# Fitting an antibody to an acidic face of SUMO

Carboxylates are hard to cover: they shed water reluctantly and need opposite charges or hydrogen bonds in return. This site on the small ubiquitin-related modifier (SUMO) of *Plectus sambesii* mixed many of them with oily side chains, so an antibody Fv had to accommodate both.

Target sequence: MKCNVIKNLIDQLNKVQISAASQSAPAAAASVATTTIKSGQRSITVKVIDQDGRQIEFQMNYDSKLGRVMTQYAARKGMPVKSLKFSFDGVRVQEEHTPEFFDMEDGDIIEVFHLTEGGCY

Starting Fv: VH: QVQLQQSGPELVRPGASVKISCKASGYISKADVMNWVKQRPGQGLEWIGWITPDDGETKYNEKFKGKATLTVDKSSSTAFMQLSSLTSEDSAVYFCATRKRYALNYWGQGTTVTVSS VL: DIVMTQAAFSNPVTLGTSASISCRSSKSLSPYYLDRSVYWYLQRPGQSPQLLIYRISKRFSGVPDRFSGSGSGTDFALRISRVEAEDVGVYYCGQSVRGVPTFGTGTKLELK

The two are predicted to dock like this:
Amino acid sequence: MKCNVIKNLIDQLNKVQISAASQSAPAAAASVATTTIKSGQRSITVKVIDQDGRQIEFQMNYDSKLGRVMTQYAARKGMPVKSLKFSFDGVRVQEEHTPEFFDMEDGDIIEVFHLTEGGCY
Amino acid sequence: QVQLQQSGPELVRPGASVKISCKASGYISKADVMNWVKQRPGQGLEWIGWITPDDGETKYNEKFKGKATLTVDKSSSTAFMQLSSLTSEDSAVYFCATRKRYALNYWGQGTTVTVSS
Amino acid sequence: DIVMTQAAFSNPVTLGTSASISCRSSKSLSPYYLDRSVYWYLQRPGQSPQLLIYRISKRFSGVPDRFSGSGSGTDFALRISRVEAEDVGVYYCGQSVRGVPTFGTGTKLELK
């Protein structure tokens, strides 16, 4: 059984897929349509950047869940959100996390990576 | 704001283990990452690893895997580092430091570990 | 691994003049990490390190505005205008790509 060979092939395909999808992504600094509620909630811009340096910006409320960002990012890339790992400052981002949880500043960066799912057989 | 109080100096024998504590006071977010840094006399800073206080996720410098073990006690807001199989190369000052937004923003006072026979 | 390189000593400076401390990374830190990865610490004699600058050029809380950071790619600098006696110590640059911090070797700032 050659698990390492299959894993390496999957990793190569994922890298190619991310690059191709990023080339077709909108150039606009699209934001999450999580509107700032007129309650005076703090708004923040969060950047999601992949391994190739391609980024999408999201504007959101400081206390809103990052799960919405993760889902919208995955949708724009044409990928299942479960195939992606999101990380802030090396710590995995979970769907229930918020910019407030991480004490983020405007323009802070979330990195996104492909998860490698390799079954041996 | 955030203050990190480390345990006192340790004098230990080769082959023993030591456990250093780092107690946090003031505001500490669940997202704050507790880092540990080694500094031998007259030398620079060497990162050992970090631990998240919320769920205990860790990451280690490969050089310290098997040497250092990081844990947290959330109820007392205290992080710990155990150093095992001590040698003279482990004699150093050890710092805890919080990391937020890529930077080690608050540092403990340091704990001197001296390994002597 | 990203290696951060510093000269061990700065040129000695006179009080009230400016100083510059250089730091070079072994890999470009440009577009992926420019805003989050480079920082500067001061360690005064007998003290713990203290954060001065993060994200290349942002001053940490309470840091005087005579400290400034700059740089891009592989070359970074800390500039100190109007050096004071309390600025004596060792300056470390560092970076934290993907949550893995590395430190420069340190540059000692000395007064004439």

Nothing was measured in the lab; every structure and outcome was a computed prediction. H: and L: mark the antibody's heavy and light chains, each numbered sequentially, and unprefixed residues belong to the target. Each mutant was built from and compared with the working design, the best so far, which changed only where stated.

## CDR-L1 and CDR-H3 along the strands and acidic loops

The first mutant put histidine in place of L:Tyr32, and predicted affinity held steady. Tyrosine had rested against Ile49 and Gly53 on the target's strands. The smaller ring kept only Gly53, suggesting that the Ile49 contact contributed little here.

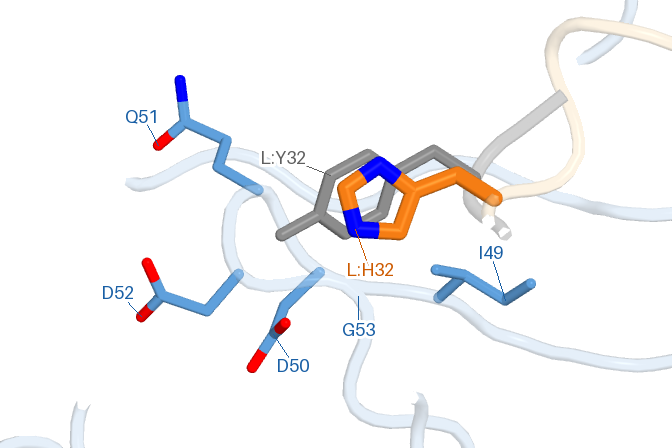
Histidine in place of L:Tyr32 near Ile49 and Gly53, with the old side chain gray, the new one orange and target residues blue. Dashes in these pictures mark polar contacts in a single prediction; the text counts only contacts that most of the models share.

Serine in place of H:Arg99 ranked lower. This CDR-H3 arginine had formed a salt bridge with Asp89 and hydrogen-bonded to its backbone. The mutant could not be placed reliably, plausibly because serine lacked both the reach and the charge.

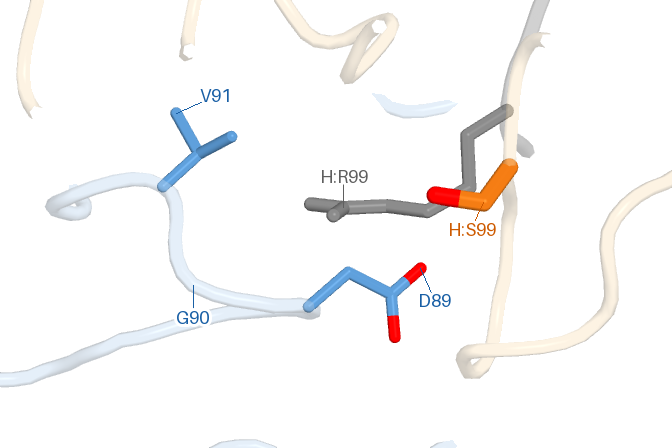
Serine in place of H:Arg99 near Asp89, Gly90 and Val91.

Asparagine in place of H:Lys100, with serines in place of L:Arg36 and L:Gly99, brought a large predicted loss. The lysine had leaned on Asp103, the arginine had paired with Glu111 while covering Ile109, and the glycine had skimmed Asp89 and Gly90. No dependable complex emerged. Removing positive charge opposite an acidic surface was a likely cause, though no swap was isolated.

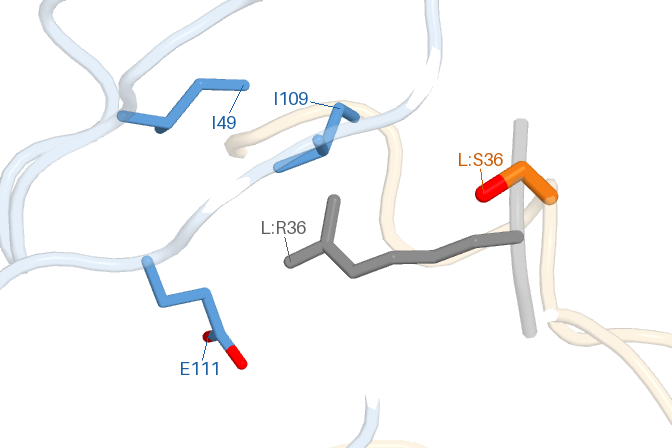
Serine in place of L:Arg36, overlaid on the earlier pose near Ile49, Ile109 and Glu111.

With lysine in place of H:Arg99 and valines in place of H:Tyr102 and L:Arg36, predicted affinity decreased. The binding arrangement became uncertain. Lysine preserved the charge facing Asp89, but valine could reproduce neither the tyrosine's hydrogen bond to the Ile109 backbone nor the light-chain salt bridge to Glu111. Any of these swaps could have mattered.

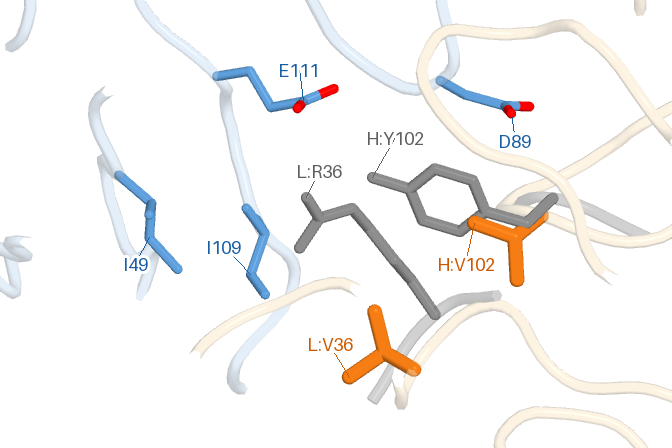
Valines in place of H:Tyr102 and L:Arg36, overlaid on the earlier pose near Asp89, Ile109 and Glu111.

Asparagine in place of L:Tyr32 left the ranking essentially unchanged. It only brushed Gly53, but the antibody shifted and neighboring L:Tyr33 took over the Ile49 contact, perhaps compensating for the missing ring.

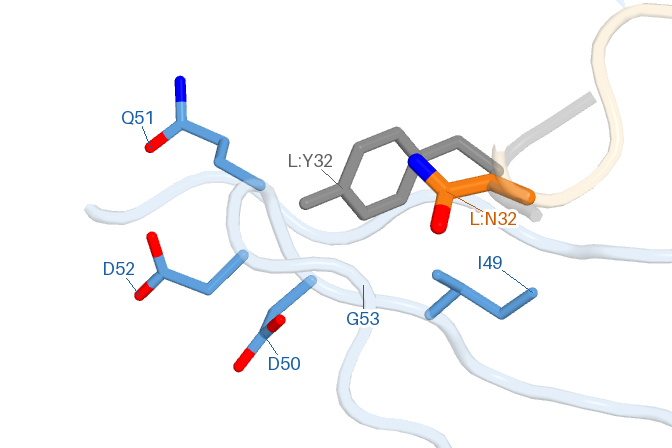
Asparagine in place of L:Tyr32 near Ile49 and Gly53.

Leucine in place of L:Tyr33 ranked higher and became the working design. Tyrosine had hydrogen-bonded to Glu111, whereas leucine merely grazed it in a shifted pose. The contacts did not explain the gain, but they implied that this hydrogen bond was dispensable.

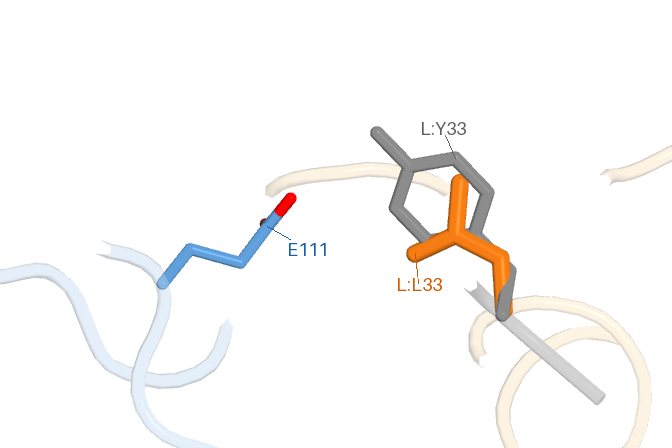
Leucine in place of L:Tyr33 beside Glu111.

## From the helix to the carboxylates

Serine in place of H:Ala31, glutamine in place of H:Glu57 and histidine in place of L:Arg36 together produced a predicted loss. Serine kept alanine's packing against the helix at Phe101 and Phe102 and added a hydrogen bond to the Phe101 backbone, while glutamine newly reached the Arg92 backbone. Histidine, however, gave up arginine's hold on Gly107 and Ile109. As the antibody moved, H:Arg101 traded its salt bridge with Asp103 for one with Asp108. The new hydrogen bonds apparently could not offset the disruption.

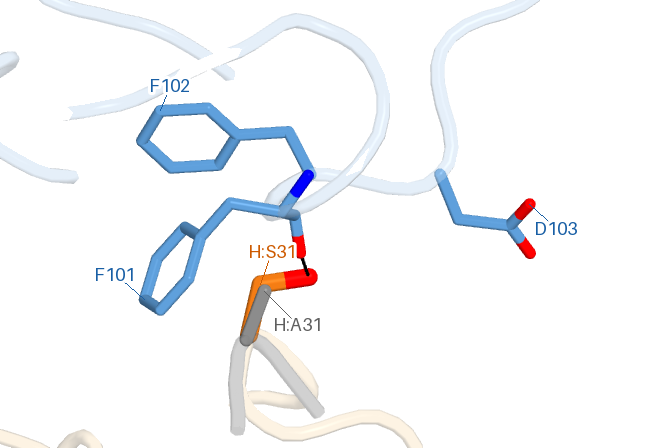
Serine in place of H:Ala31 near Phe101, Phe102 and Asp103.

Predicted affinity fell sharply with tryptophan in place of H:Val33, glutamate in place of H:Arg99 and tyrosine in place of H:Arg101. The valine had lain just within reach of Val91, and the arginines had paired with Asp89, Asp103 and Glu105. No trustworthy pose remained. Turning a cationic loop acidic probably invited repulsion, although tryptophan's bulk might also have interfered.

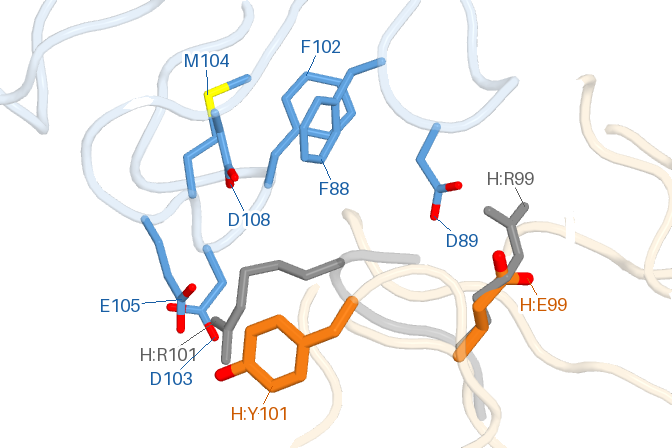
Glutamate in place of H:Arg99 and tyrosine in place of H:Arg101, overlaid on the earlier pose near Asp89, Asp103 and Glu105.

Lysine in place of L:Arg55 made no appreciable difference to the ranking. From CDR-L2, either cation formed salt bridges with Glu105 and Asp108.

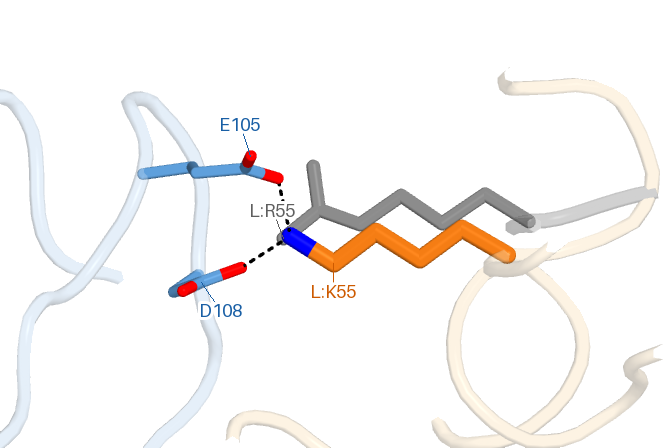
Lysine in place of L:Arg55 near Glu105 and Asp108.

A mutant with isoleucine in place of H:Lys30, glycine in place of L:Leu33 and histidine in place of L:Gly99 ranked far lower. The original residues had touched Phe101, Glu111 and the Asp89–Gly90 turn, respectively, with only the lysine packing firmly. The new complex was too uncertain to interpret. Histidine might have crowded the turn, or glycine loosened CDR-L1.

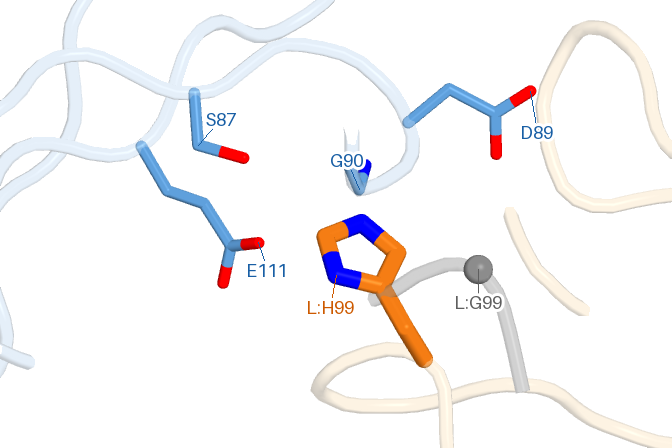
Histidine in place of L:Gly99 near Asp89, Gly90 and Glu111.

## Around Phe101 and Ile49

Proline in place of H:Lys30 decreased predicted affinity. Both residues lay against Phe101, so the contacts offered no explanation. Lost positive charge or a stiffer backbone might have mattered in this setting.

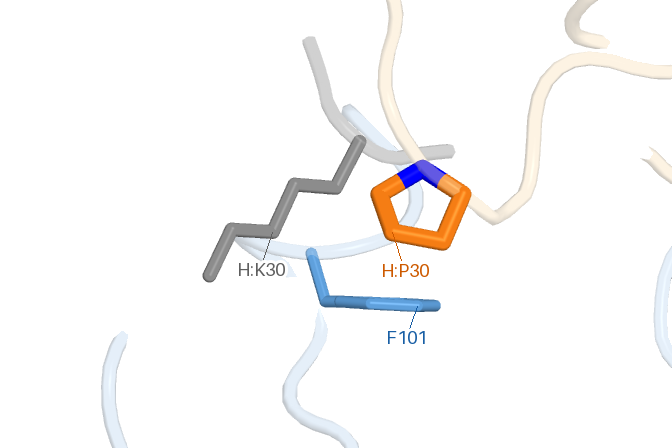
Proline in place of H:Lys30 beside Phe101.

Glycine in place of H:Ala31 gave a predicted gain and was carried forward. Alanine's packing on Phe101 and Phe102 gave way to a backbone-to-backbone hydrogen bond with Phe101. H:Trp50 also reached Val91, and H:Asp54 reached Phe101. Removing the methyl group probably let the heavy chain settle closer. Similar contacts had appeared in the lower-ranking H:Ser31 mutant, where the accompanying swaps could have masked a benefit.

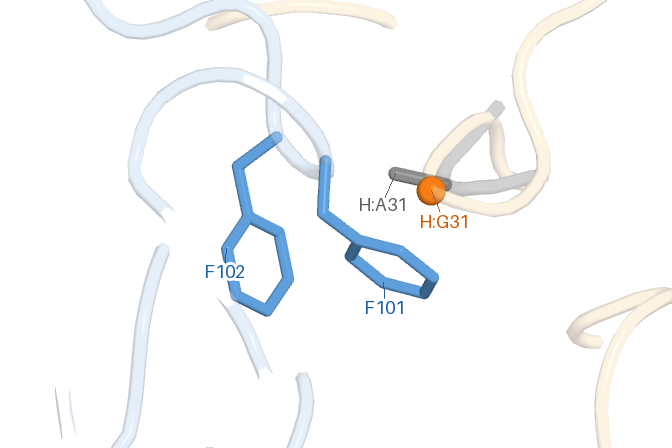
Glycine in place of H:Ala31 near Phe101 and Phe102.

Predicted affinity increased with isoleucine in place of H:Asp54, proline in place of L:Ser30 and tryptophan in place of L:Tyr32, and all three entered the working design. Isoleucine offered Phe101 a nonpolar partner instead of a carboxylate. Proline, like serine, made no lasting target contact. Tryptophan extended tyrosine's footprint on Ile49 and Gly53 to Gln51, Asp52, Ile109 and Glu111, and hydrogen-bonded to Glu111. Its broad ring and polar NH seemed suited to this mixed patch, but the credit could not be divided. Elsewhere, H:Asp55 gained a hydrogen bond to His97 while approaching the like-charged Glu96.

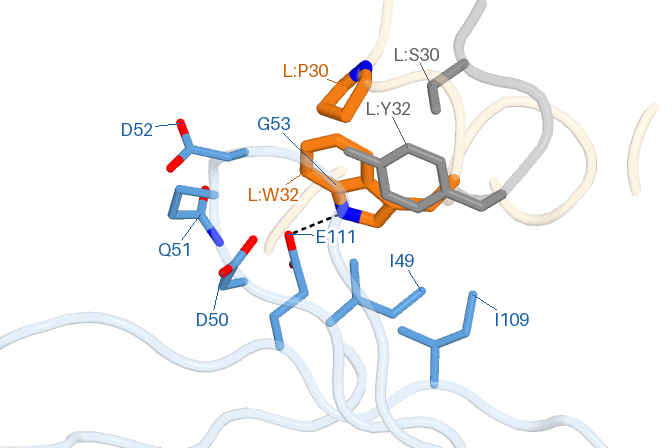
Tryptophan in place of L:Tyr32 and proline in place of L:Ser30, with Ile49, Gly53, Ile109 and Glu111.

Valine in place of H:Lys30 ranked lower. It still met Phe101, but H:Asp55 lost its bond to His97 and H:Glu57 left Val91, while other contacts formed at Asp103 and Glu105. That rearrangement, rather than the local packing, might have accounted for the decrease.

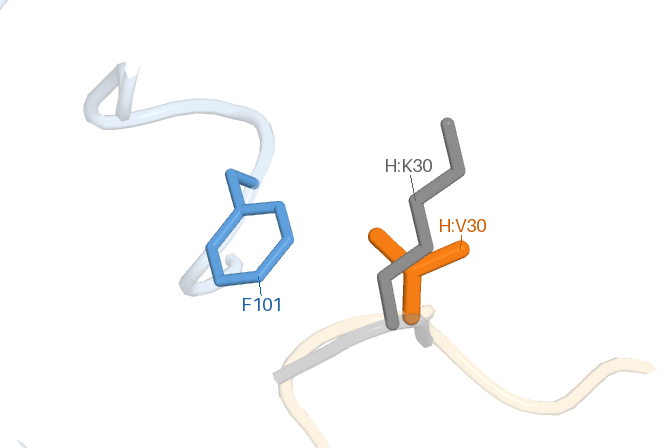
Valine in place of H:Lys30 beside Phe101, with the previous binder overlaid on the new pose.

## CDR-L2 and the surrounding loops

Proline in place of H:Lys30, valine in place of L:Ser37 and tyrosine in place of L:Arg55 left predicted affinity about level. Proline retained the Phe101 contact, and position L:37 stayed clear of the target. L:Arg55 no longer had a steady partner, and its replacement only grazed Asp108. Proline's earlier penalty therefore seemed to depend on the surrounding sequence.

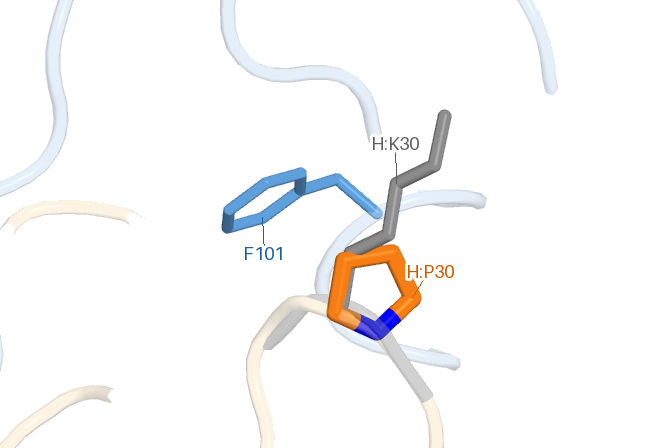
Proline in place of H:Lys30 against Phe101.

On its own, tyrosine in place of L:Arg55 was also neutral in the predictions. Neither side chain engaged the target consistently, suggesting that this charge was expendable in the current pose.

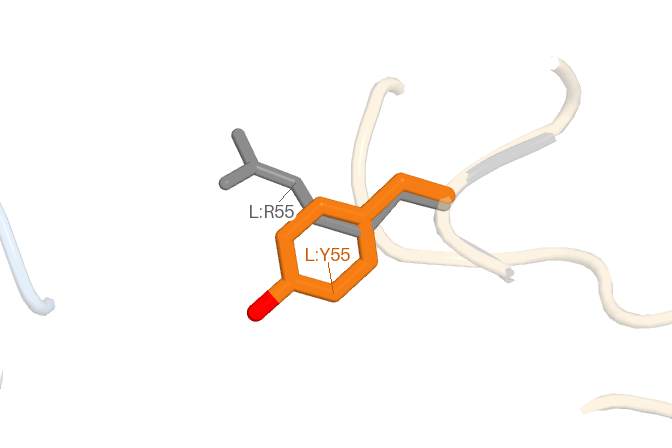
Tyrosine in place of L:Arg55, with the previous binder overlaid on the new pose and no target residue near enough to draw.

Histidines in place of L:Trp32 and L:Leu33, with arginine in place of L:Gly99, caused a steep predicted loss and left no credible pose. The swaps removed tryptophan's broad coverage and leucine's packing on Glu111, while adding bulk beside Asp89 and Gly90. Every mutant altering L:Gly99 had ranked far lower, hinting at limited room, though each also carried other swaps.

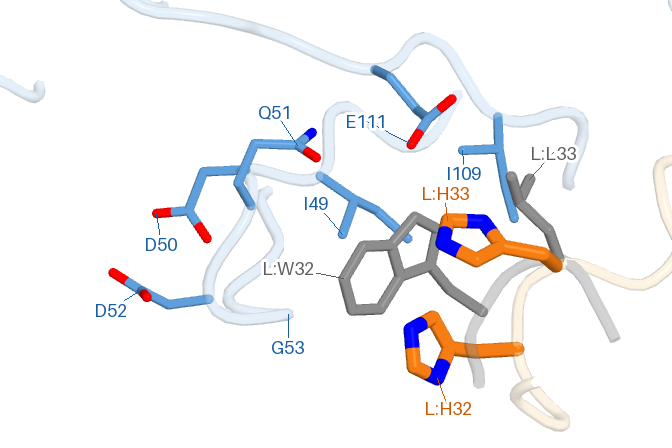
Histidines in place of L:Trp32 and L:Leu33, overlaid on the earlier pose near Ile49, Ile109 and Glu111.

## What this surface asks of a binder

The best design carried H:Gly31, H:Ile54, L:Pro30, L:Trp32 and L:Leu33. It ranked far higher than the start and had a confidently predicted interface.

Final Fv: VH: QVQLQQSGPELVRPGASVKISCKASGYISKGDVMNWVKQRPGQGLEWIGWITPIDGETKYNEKFKGKATLTVDKSSSTAFMQLSSLTSEDSAVYFCATRKRYALNYWGQGTTVTVSS VL: DIVMTQAAFSNPVTLGTSASISCRSSKSLPPWLLDRSVYWYLQRPGQSPQLLIYRISKRFSGVPDRFSGSGSGTDFALRISRVEAEDVGVYYCGQSVRGVPTFGTGTKLELK

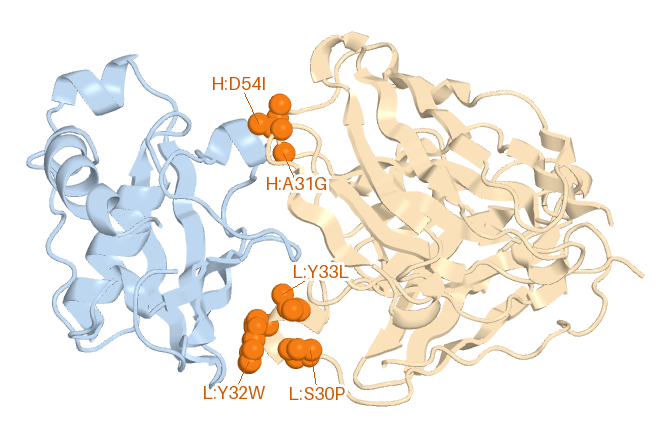
The whole final complex, with the target pale blue, the binder pale orange and side chains differing from the start as orange spheres.

The predictions favored a cationic CDR-H3: H:Arg99 against Asp89, H:Lys100 against Asp103, and H:Arg101 against Asp103 and Glu105, with H:Tyr102 packed on Asp89. In the light chain, L:Arg36 paired with Asp108 and L:Arg98 with Glu111. Support was most direct for H:Arg99, and L:Arg55 proved replaceable.

Around those charges, the predictions favored close fit. Glycine at H:31 and leucine at L:33 each helped alone. Isoleucine at H:54 against Phe101 and tryptophan at L:32 across the strands were supported only as a group with L:Pro30.

The predictions argued against stripping or reversing the central positive charges and, less conclusively, against enlarging L:Gly99. At H:30, they favored lysine over valine and, in one setting, over proline. Extra hydrogen bonds alone did not ensure a predicted gain.